Designing a minibinder for a fungal ACB domain

How does a small protein grip a surface that mixes lysines with aromatic rings? Lysine offers both a positive tip and a greasy stem, rings favor nonpolar neighbors, and any charge taken out of water needs a partner. That is the problem posed by this site on an ACB domain-containing protein from leotiomyceta. Every structure and binding outcome here is computed, and none is measured.

Target sequence: MSAPESPEFSKALVEVKQLTKKPSNDDLLRLYALFKIGKGFEFKKSDEPSRFSFEARAKWKAWEAAYEEEGITDPAEAQKKYVELVEELKVKYEFDANKTPE

Starting design, a 72-residue minibinder: QPRIRFSPVMRRVFAALREGAEDDYELERITFRALREARSPEERALAERVLAYLDGEEYSKEPIIRRFLELQ

Structure prediction before any mutation:
Amino acid sequence: MSAPESPEFSKALVEVKQLTKKPSNDDLLRLYALFKIGKGFEFKKSDEPSRFSFEARAKWKAWEAAYEEEGITDPAEAQKKYVELVEELKVKYEFDANKTPE
Amino acid sequence: QPRIRFSPVMRRVFAALREGAEDDYELERITFRALREARSPEERALAERVLAYLDGEEYSKEPIIRRFLELQ
């Protein structure tokens, strides 16, 4: 179920860990959703998490919104959107190319 | 450093992670099983790191593999 990673997507996966300020929960959920679609995880095969798992439910709901409401179903499209989002976050949260990714 | 006796399913997770499992869905599924069957806090923590990697929260699998090797 893995999709091939574009070079830009692979770079963005590292760069998001080099932001100098912590992104908001909404931005983190968006990154998660685009990551899952971009990696080729199939939303239709996923199960809704227990209502007692707040973090897991929030992630799943973000994935559902990107897939079902926004219609982002193609891994290559999601990878492009992930890259675009990371570029925005680099401005919003400041970026340091010399920071060791965590 | 005490060595940890990994459950059979956790050994499957480690092998799949090292070999570059072709099916991330299956890796995720067996890792959830490994979490449920964890025999130690160290084993549970490793399973949680694999899940974080599969969710994009940890960008590299190499530190996870290194930790597996340290605990064997």
């Amino acid at each position: 179920m893995s999709a091939p990673e574009s070079p830009e997507f692979s770079k963005a996966l590292v760069e998001v860990k080099q932001l100098t300020k912590k992104p908001s929960n909404d931005d983190l959920l968006r990154l998660y959703a685009l990551f899952k679609i971009g990696k080729g995880f199939e939303f239709k095969k996923s199960d809704e998490p227990s209502r007692f798992s707040f973090e897991a439910r929030a992630k799943w709901k973000a994935w559902e919104a990107a897939y079902e409401e926004e219609g982002i179903t193609d891994p290559a499209e999601a990878q492009k959107k992930y890259v675009e989002l990371v570029e925005e976050l680099k401005v919003k949260y400041e970026f340091d190319a010399n920071k060791t990714p965590e | 450093q005490p060595r940890i006796r990994f459950s059979p399913v956790m050994r499957r997770v480690f092998a799949a992670l090292r070999e570059g499992a072709e099916d991330d869905y299956e890796l995720e599924r067996i890792t959830f099983r490994a979490l449920r069957e964890a025999r130690s806090p160290e084993e549970r923590a490793l399973a949680e790191r694999v899940l974080a990697y599969l969710d994009g929260e940890e960008y590299s699998k190499e530190p996870i593999i290194r930790r597996f090797l340290e605990l064997q």

Each candidate adds mutations to the working design, the best so far, and is compared with it. Because mutations arrive together, explanations are inferences about the group. Target residues are identified as such, and all others belong to the binder.

1. What happens with Glu22 to Asp, Glu28 to Arg and Glu57 to Gln? Prediction: The candidate ranks far lower, and the starting design remains the working design. Glu28 in helix 2 and Glu57 in a loop form salt bridges with target Lys36 and Lys59, respectively, while Glu22 only grazes the target's N-terminus. Reversing one bridging charge and neutralizing the other probably explains why no reliable binding pose emerges.

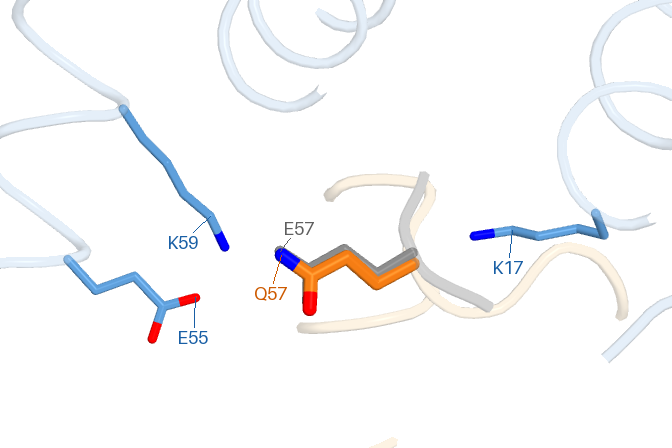
Glu57 to Gln, overlaid on the earlier pose near target Lys17, Glu55 and Lys59, with the old side chain gray, the new one orange and target residues blue. Only one of the repeated predictions is pictured each time, with dashes for its possible hydrogen bonds; the text goes by what most predictions agree on, which may be fewer bonds.

2. How do Asp24 to Glu, Tyr53 to Phe and Asp55 to Tyr fare? Prediction: They are expected to diminish binding sharply, leaving the docking uncertain. Asp55 in helix 3 rests against target Tyr32 and pairs with target Lys36 and Lys59, and a bulky, neutral tyrosine cannot replace those salt bridges. Lengthening Asp24 may also disturb its hydrogen bond to target Ser2. Tyr53 has only a glancing contact with target Phe35.

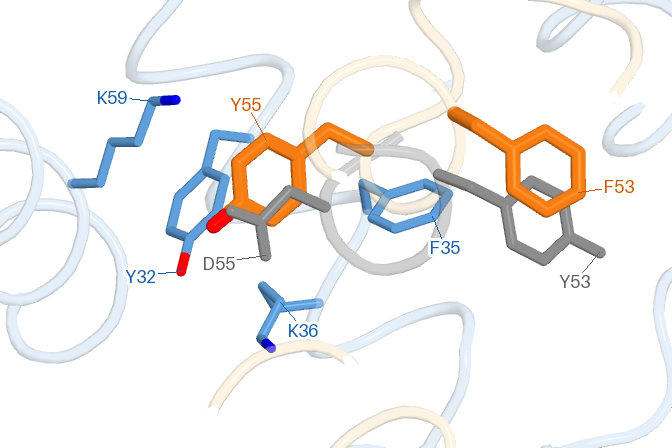
Asp55 to Tyr and Tyr53 to Phe, with target Tyr32, Phe35, Lys36 and Lys59.

3. What about Glu22 to Ala, Tyr25 to Phe and Glu28 to Leu? Prediction: This candidate ranks lower. Tyr25 in helix 2 lies against target Lys45, and phenylalanine keeps its ring. Leucine might suit Glu28's neighbor, target Phe41, but offers no charge to target Lys36. The new contacts cannot be placed reliably.

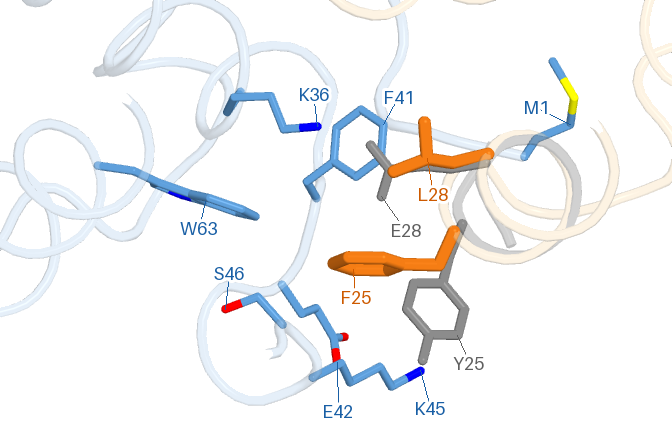
Tyr25 to Phe and Glu28 to Leu, with target Lys36, Phe41 and Lys45.

4. Where do Tyr25 to Ile, Glu28 to Tyr and Leu54 to Ile lead? Prediction: The set is predicted to be very damaging, with no settled pose. Glu28's salt bridge is again given up. Leu54 in helix 3 leans on target Phe41, and isoleucine, though equally greasy, branches nearer the backbone and may fit differently.

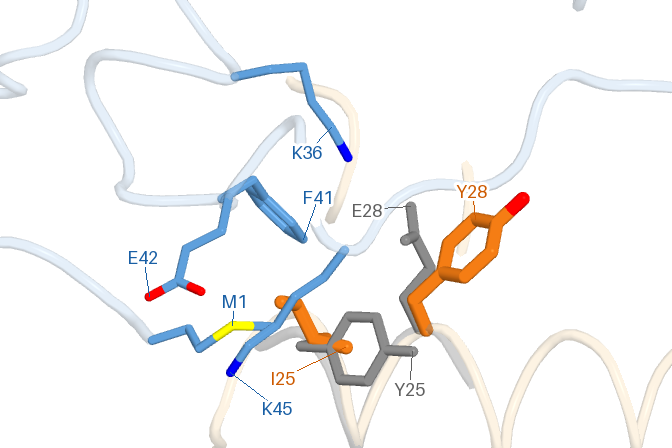
Tyr25 to Ile and Glu28 to Tyr on the earlier pose, with target Lys36, Phe41 and Lys45.

5. What follows from Glu22 to Val, Glu28 to Lys and Leu54 to Gly? Prediction: Modelled binding falls steeply, and the binder finds no definite placement. Lysine would face target Lys36 with a like charge. Glycine removes the side chain that covers target Phe41 and may loosen helix 3.

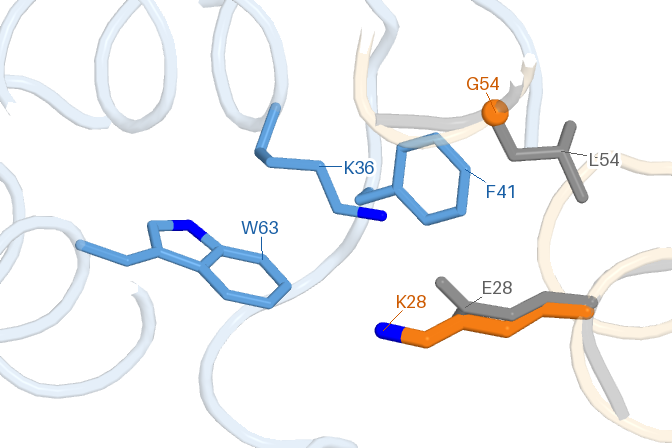
Glu28 to Lys and Leu54 to Gly on the earlier pose, with target Lys36 and Phe41.

6. How does the design respond to Tyr25 to Glu, Glu28 to Pro and Glu57 to His? Prediction: It ranks much lower, without a dependable complex. The acids paired with target Lys36 and Lys59 both go, and proline is likely to distort helix 2. A new acid near target Lys45 apparently cannot compensate.

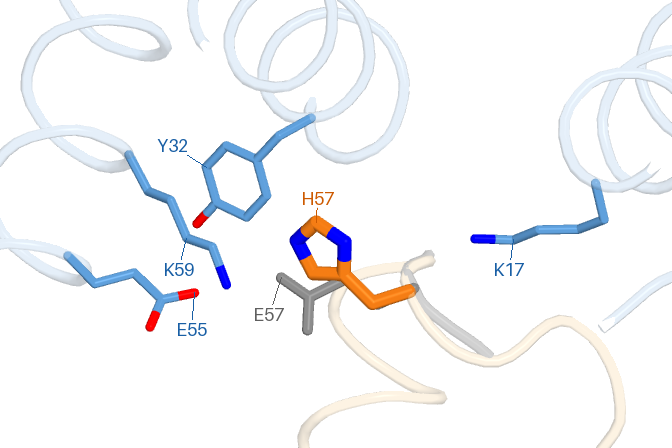
Glu57 to His on the earlier pose, with target Lys17, Glu55 and Lys59.

7. What is the effect of Leu54 to Lys, Asp55 to Tyr and Glu58 to Arg? Prediction: Together they are expected to diminish binding greatly. A nonpolar contact with target Phe41 becomes charged, Asp55's salt bridges are forfeited, and a loop acid that brushes target Lys17 turns basic. Repulsion from the target's lysines could account for the unresolved pose.

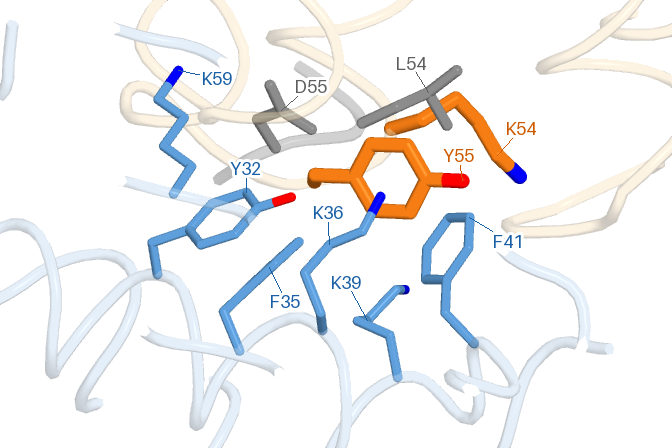
Asp55 to Tyr and Leu54 to Lys on the earlier pose, with target Lys36, Phe41 and Lys59.

8. What comes of Asp55 to Asn, Gly56 to Arg and Glu57 to Lys? Prediction: The candidate falls far below the working design and has no clear docking. Asparagine keeps aspartate's shape without its charge, so neither acid remains for target Lys59. Arginine adds bulk and positive charge where Gly56 skims target Lys17 and Phe35.

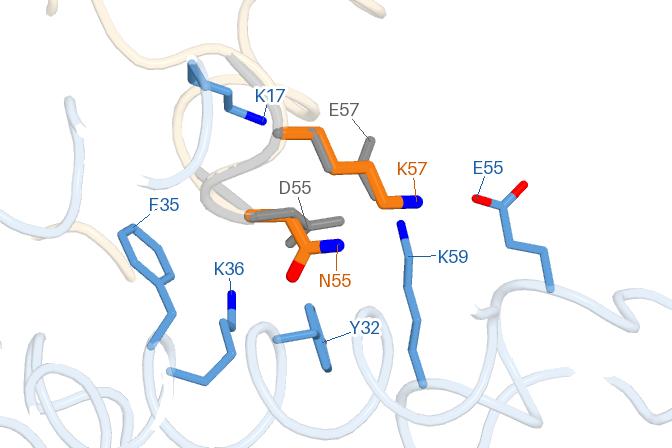
Asp55 to Asn and Glu57 to Lys on the earlier pose, with target Lys17, Lys36 and Lys59.

9. How do Asp23 to Glu, Tyr25 to Glu and Gly56 to Ala compare? Prediction: They are predicted to be strongly damaging. The loop residue Asp23 touches target Met1, and Tyr25 gives target Lys45 a broad surface that glutamate lacks. Alanine could strain a turn that relies on glycine. With no trustworthy pose, the cause stays open, but extra negative charge alone does not appear sufficient.

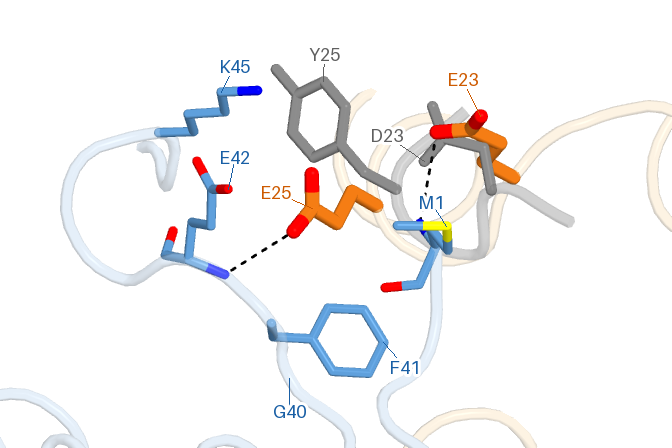
Tyr25 to Glu and Asp23 to Glu, with target Met1, Glu42 and Lys45.

10. What do Asp23 to Phe, Asp24 to Glu and Tyr53 to His do? Prediction: Computed binding is diminished, and the binder's position becomes uncertain. Asp24, near the start of helix 2, contacts target Ser2 and Phe41, and a longer acid may sit poorly there. The other two residues touch target Met1 and Phe35, contacts that explain little.

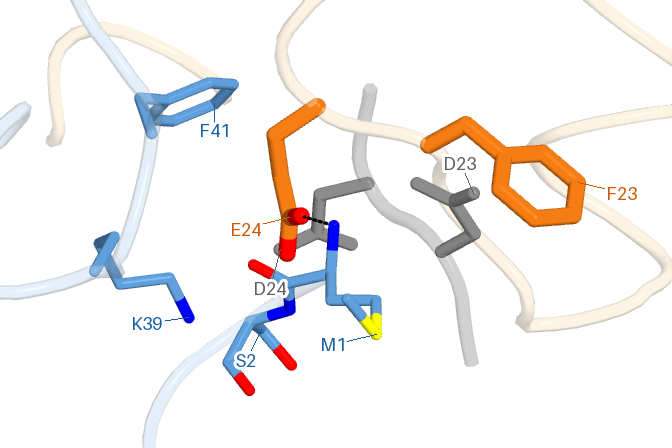
Asp24 to Glu and Asp23 to Phe, with target Met1, Ser2 and Phe41.

11. What results from Asp23 to Met, Glu28 to Leu and Tyr59 to Met? Prediction: This combination ranks far lower and yields no credible pose. The loop residue Tyr59 nestles against target Val14, Lys17 and Pro101, which methionine may not reproduce. Losing Glu28's salt bridge, a theme of earlier candidates, is another plausible cause.

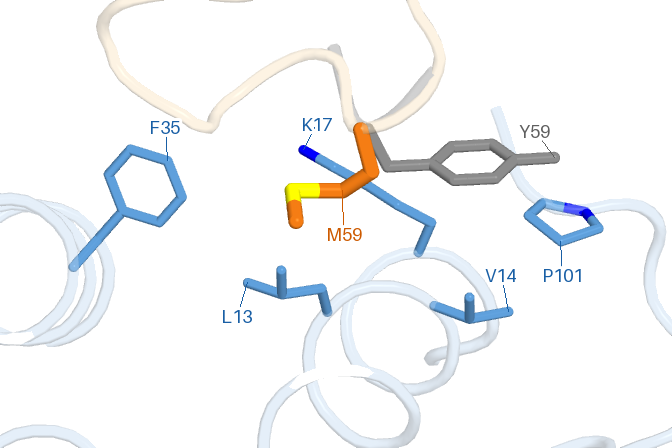
Tyr59 to Met on the earlier pose, with target Val14, Lys17 and Pro101.

12. What changes with Asp23 to Asn, Tyr25 to Glu and Tyr59 to Glu? Prediction: The mutations are predicted to be damaging. Two rings that lie against the target become acids, and the residue beside target Met1 loses its charge. Glutamate may suit the nonpolar target Val14 and Pro101 poorly, though the pose is too uncertain to tell.

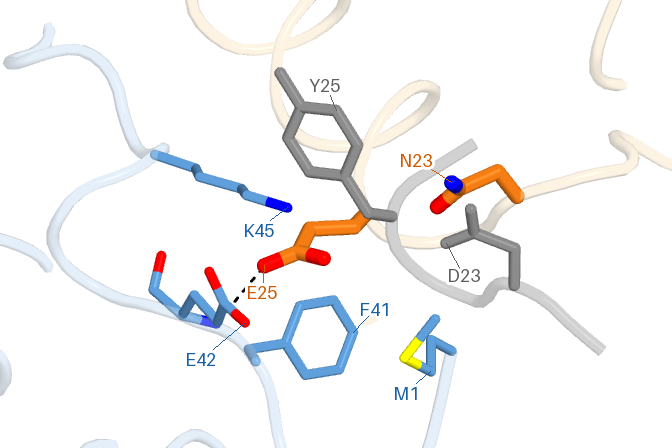
Tyr25 to Glu and Asp23 to Asn, with target Met1, Glu42 and Lys45.

13. Where do Asp23 to Ser, Gly56 to Pro and Glu57 to Arg leave the design? Prediction: It ranks well below the working design, a large drop with no firm pose. Arginine cannot pair with target Lys59, and proline may reshape the loop that presents Glu57's backbone for a hydrogen bond to target Lys17.

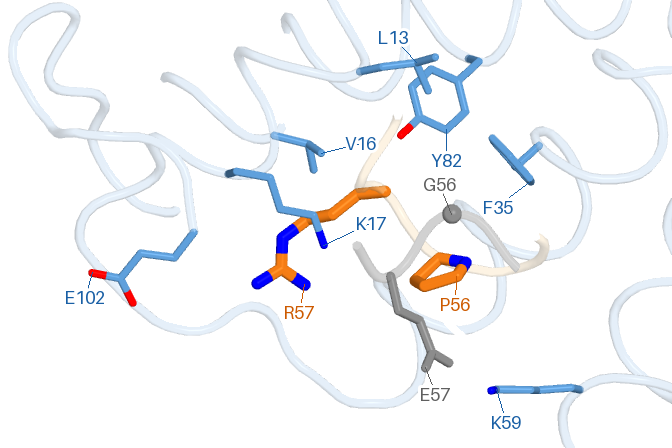
Glu57 to Arg and Gly56 to Pro on the earlier pose, with target Lys17, Phe35 and Lys59.

14. How about Asp55 to Gln, Glu57 to Tyr and Glu58 to Gln? Prediction: A large loss of binding is expected, with the docking undetermined. The neutral replacements would relieve the like-charge approach of Glu57 to target Glu55, but they cannot form salt bridges with target Lys36 or Lys59. Those attractions seem to matter more.

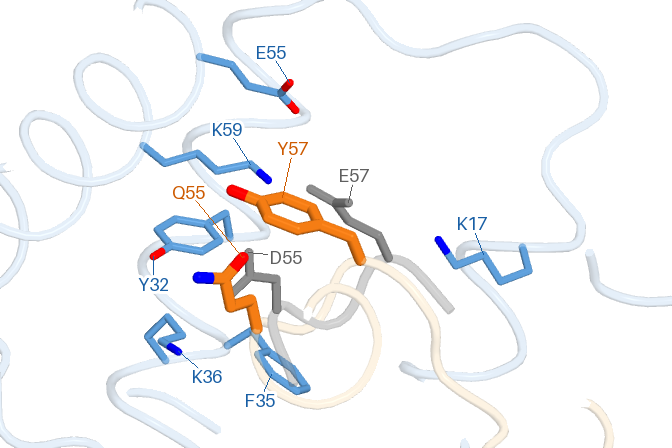
Glu57 to Tyr and Asp55 to Gln on the earlier pose, with target Lys36, Glu55 and Lys59.

15. What happens with Val9 to Ala, Tyr25 to Leu and Glu58 to Gly? Prediction: They are predicted to boost binding, and all three enter the working design. Where tyrosine meets only target Lys45, Leu25 fits among target Phe41, Glu42, Lys45 and Ser46. Nearby, Arg29 gains a hydrogen bond to the backbone of target Lys45 and a salt bridge with target Asp47. Leucine's compact shape may let helix 2 settle differently, although Asp24 loses its hydrogen bond to target Ser2 and Glu28 leaves target Phe41. Position 9 in helix 1 has no lasting target contact before or after, and position 58 still just brushes target Lys17.

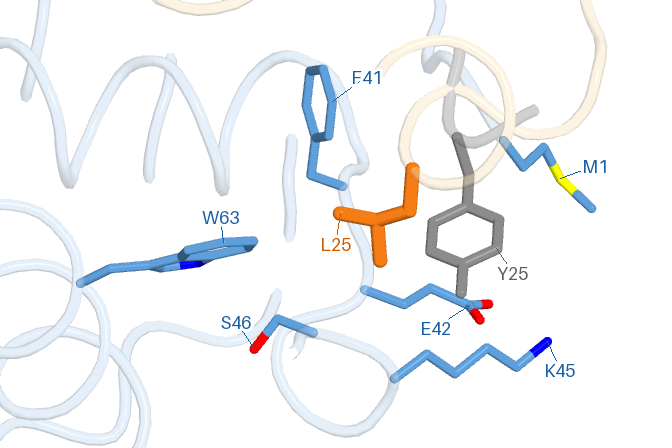
Tyr25 to Leu, with target Phe41, Glu42, Lys45 and Ser46.

16. How do Leu25 to Ile, Leu54 to Lys and Tyr59 to Phe fare? Prediction: The candidate ranks far lower and loses its defined pose. Both leucines touch target Phe41, and Leu54's backbone also hydrogen-bonds to target Lys36. Changing one leucine's branching and charging the other probably spoils this patch. Phenylalanine keeps the ring that now meets target Leu13, Val14 and Pro101.

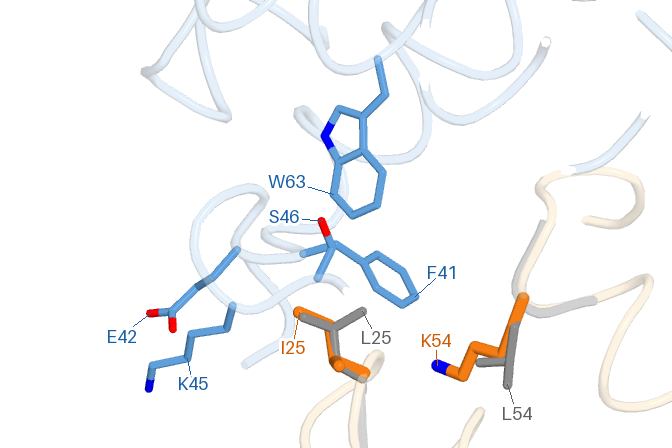
Leu25 to Ile and Leu54 to Lys on the earlier pose, with target Phe41, Glu42 and Lys45.

17. What follows from Glu22 to Asn, Leu25 to Phe and Arg29 to Gln? Prediction: They are expected to diminish binding. Phe25 reaches only target Lys45, as tyrosine does, and Gln29 keeps neither of arginine's bonds. Position 22 trades a backbone hydrogen bond with target Met1 for a faint touch on target Ser2. Leu54's bond to target Lys36 and Tyr59's contact with target Val14 also lapse. New links from Asp23 to target Met1 and Asp24 to target Lys39 apparently fall short of repaying these losses.

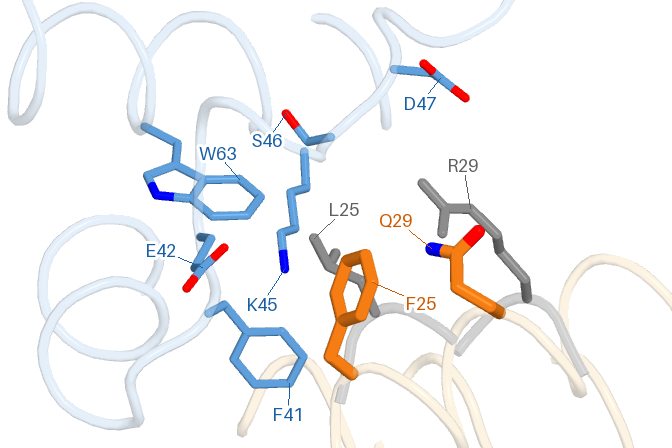
Leu25 to Phe and Arg29 to Gln, with target Phe41, Lys45 and Asp47.

18. What is the effect of Asp23 to Asn, Glu57 to Arg and Tyr59 to Trp? Prediction: The trio is predicted to be severely damaging, and no convincing complex forms. Arginine again puts a positive charge opposite target Lys59, while tryptophan may crowd target Leu13, Val14 and Pro101. Asp23 has little contact to lose.

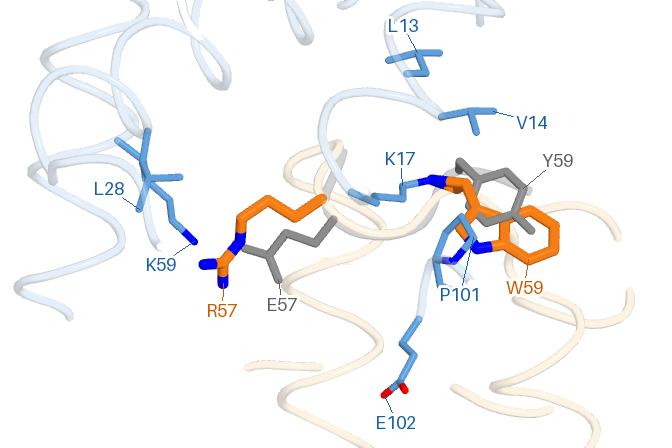
Tyr59 to Trp and Glu57 to Arg on the earlier pose, with target Val14, Lys59 and Pro101.

19. What comes of Glu22 to Asp, Asp24 to Leu and Tyr59 to Pro? Prediction: They are predicted to be highly advantageous, and all three are carried forward. Leu24 keeps aspartate's contacts with target Ser2 and Phe41 and adds target Lys39, plausibly because a nonpolar side chain suits a ring and a lysine stem. Pro59 gives up tyrosine's packing and only grazes target Lys17 and Glu102. The backbone hydrogen bond to target Lys17 passes from Glu57 to Gly58, suggesting a reshaped loop. Asp22 lacks the earlier backbone bond to target Met1 and just skims target Ser2.

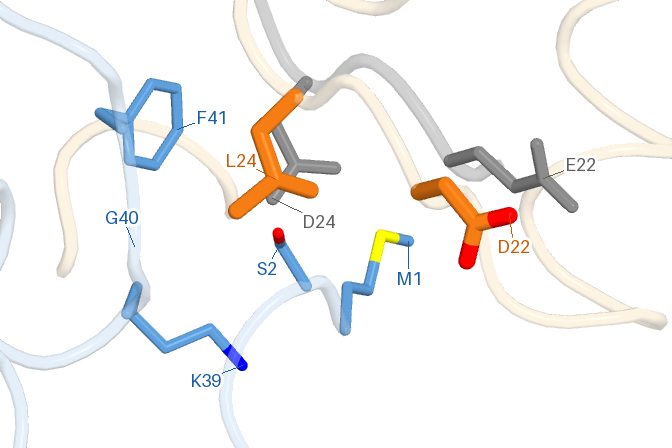
Asp24 to Leu and Glu22 to Asp, with target Ser2, Lys39 and Phe41.

Candidate 19 is the best overall, ranking far above the starting design with a confidently predicted interface. It carries Val9 to Ala, Glu22 to Asp, Asp24 to Leu, Tyr25 to Leu, Glu58 to Gly and Tyr59 to Pro.

Final design: QPRIRFSPAMRRVFAALREGADDLLELERITFRALREARSPEERALAERVLAYLDGEGPSKEPIIRRFLELQ

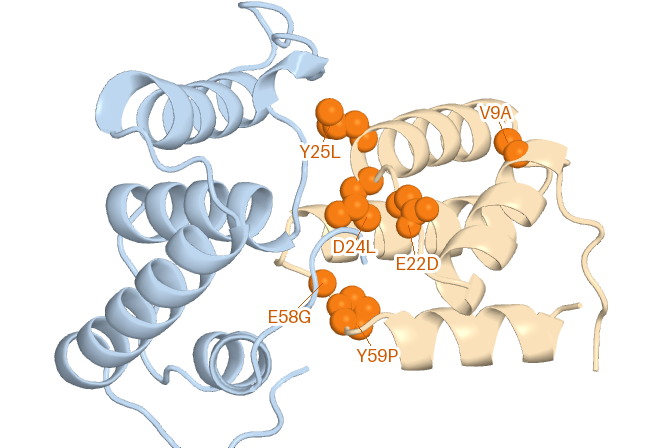
The final complex, with the target pale blue, the binder pale orange and side chains that differ from the start as orange spheres.

What does this target want from a binder? The predictions favor a nonpolar patch beside well-placed charges. Leucines at 24, 25 and 54 gather around target Phe41. Acids at 28 and 55 pair with target Lys36, and acids at 55 and 57 with target Lys59, while Arg29 engages target Asp47 and the backbone of target Lys45. In the loop, the favored design has glycines at 56 and 58 and proline at 59, with Gly58's backbone bonded to target Lys17.

The predictions disfavor neutralizing or reversing the acids at 28, 55 and 57, every change to which accompanies a lower rank. They also argue against glutamate at 24, phenylalanine, isoleucine or glutamate at 25, and replacing Arg29, Leu54 or Gly56. No mutation is tested alone, so these preferences describe combinations, with the most repeated support for keeping the lysine-facing acids.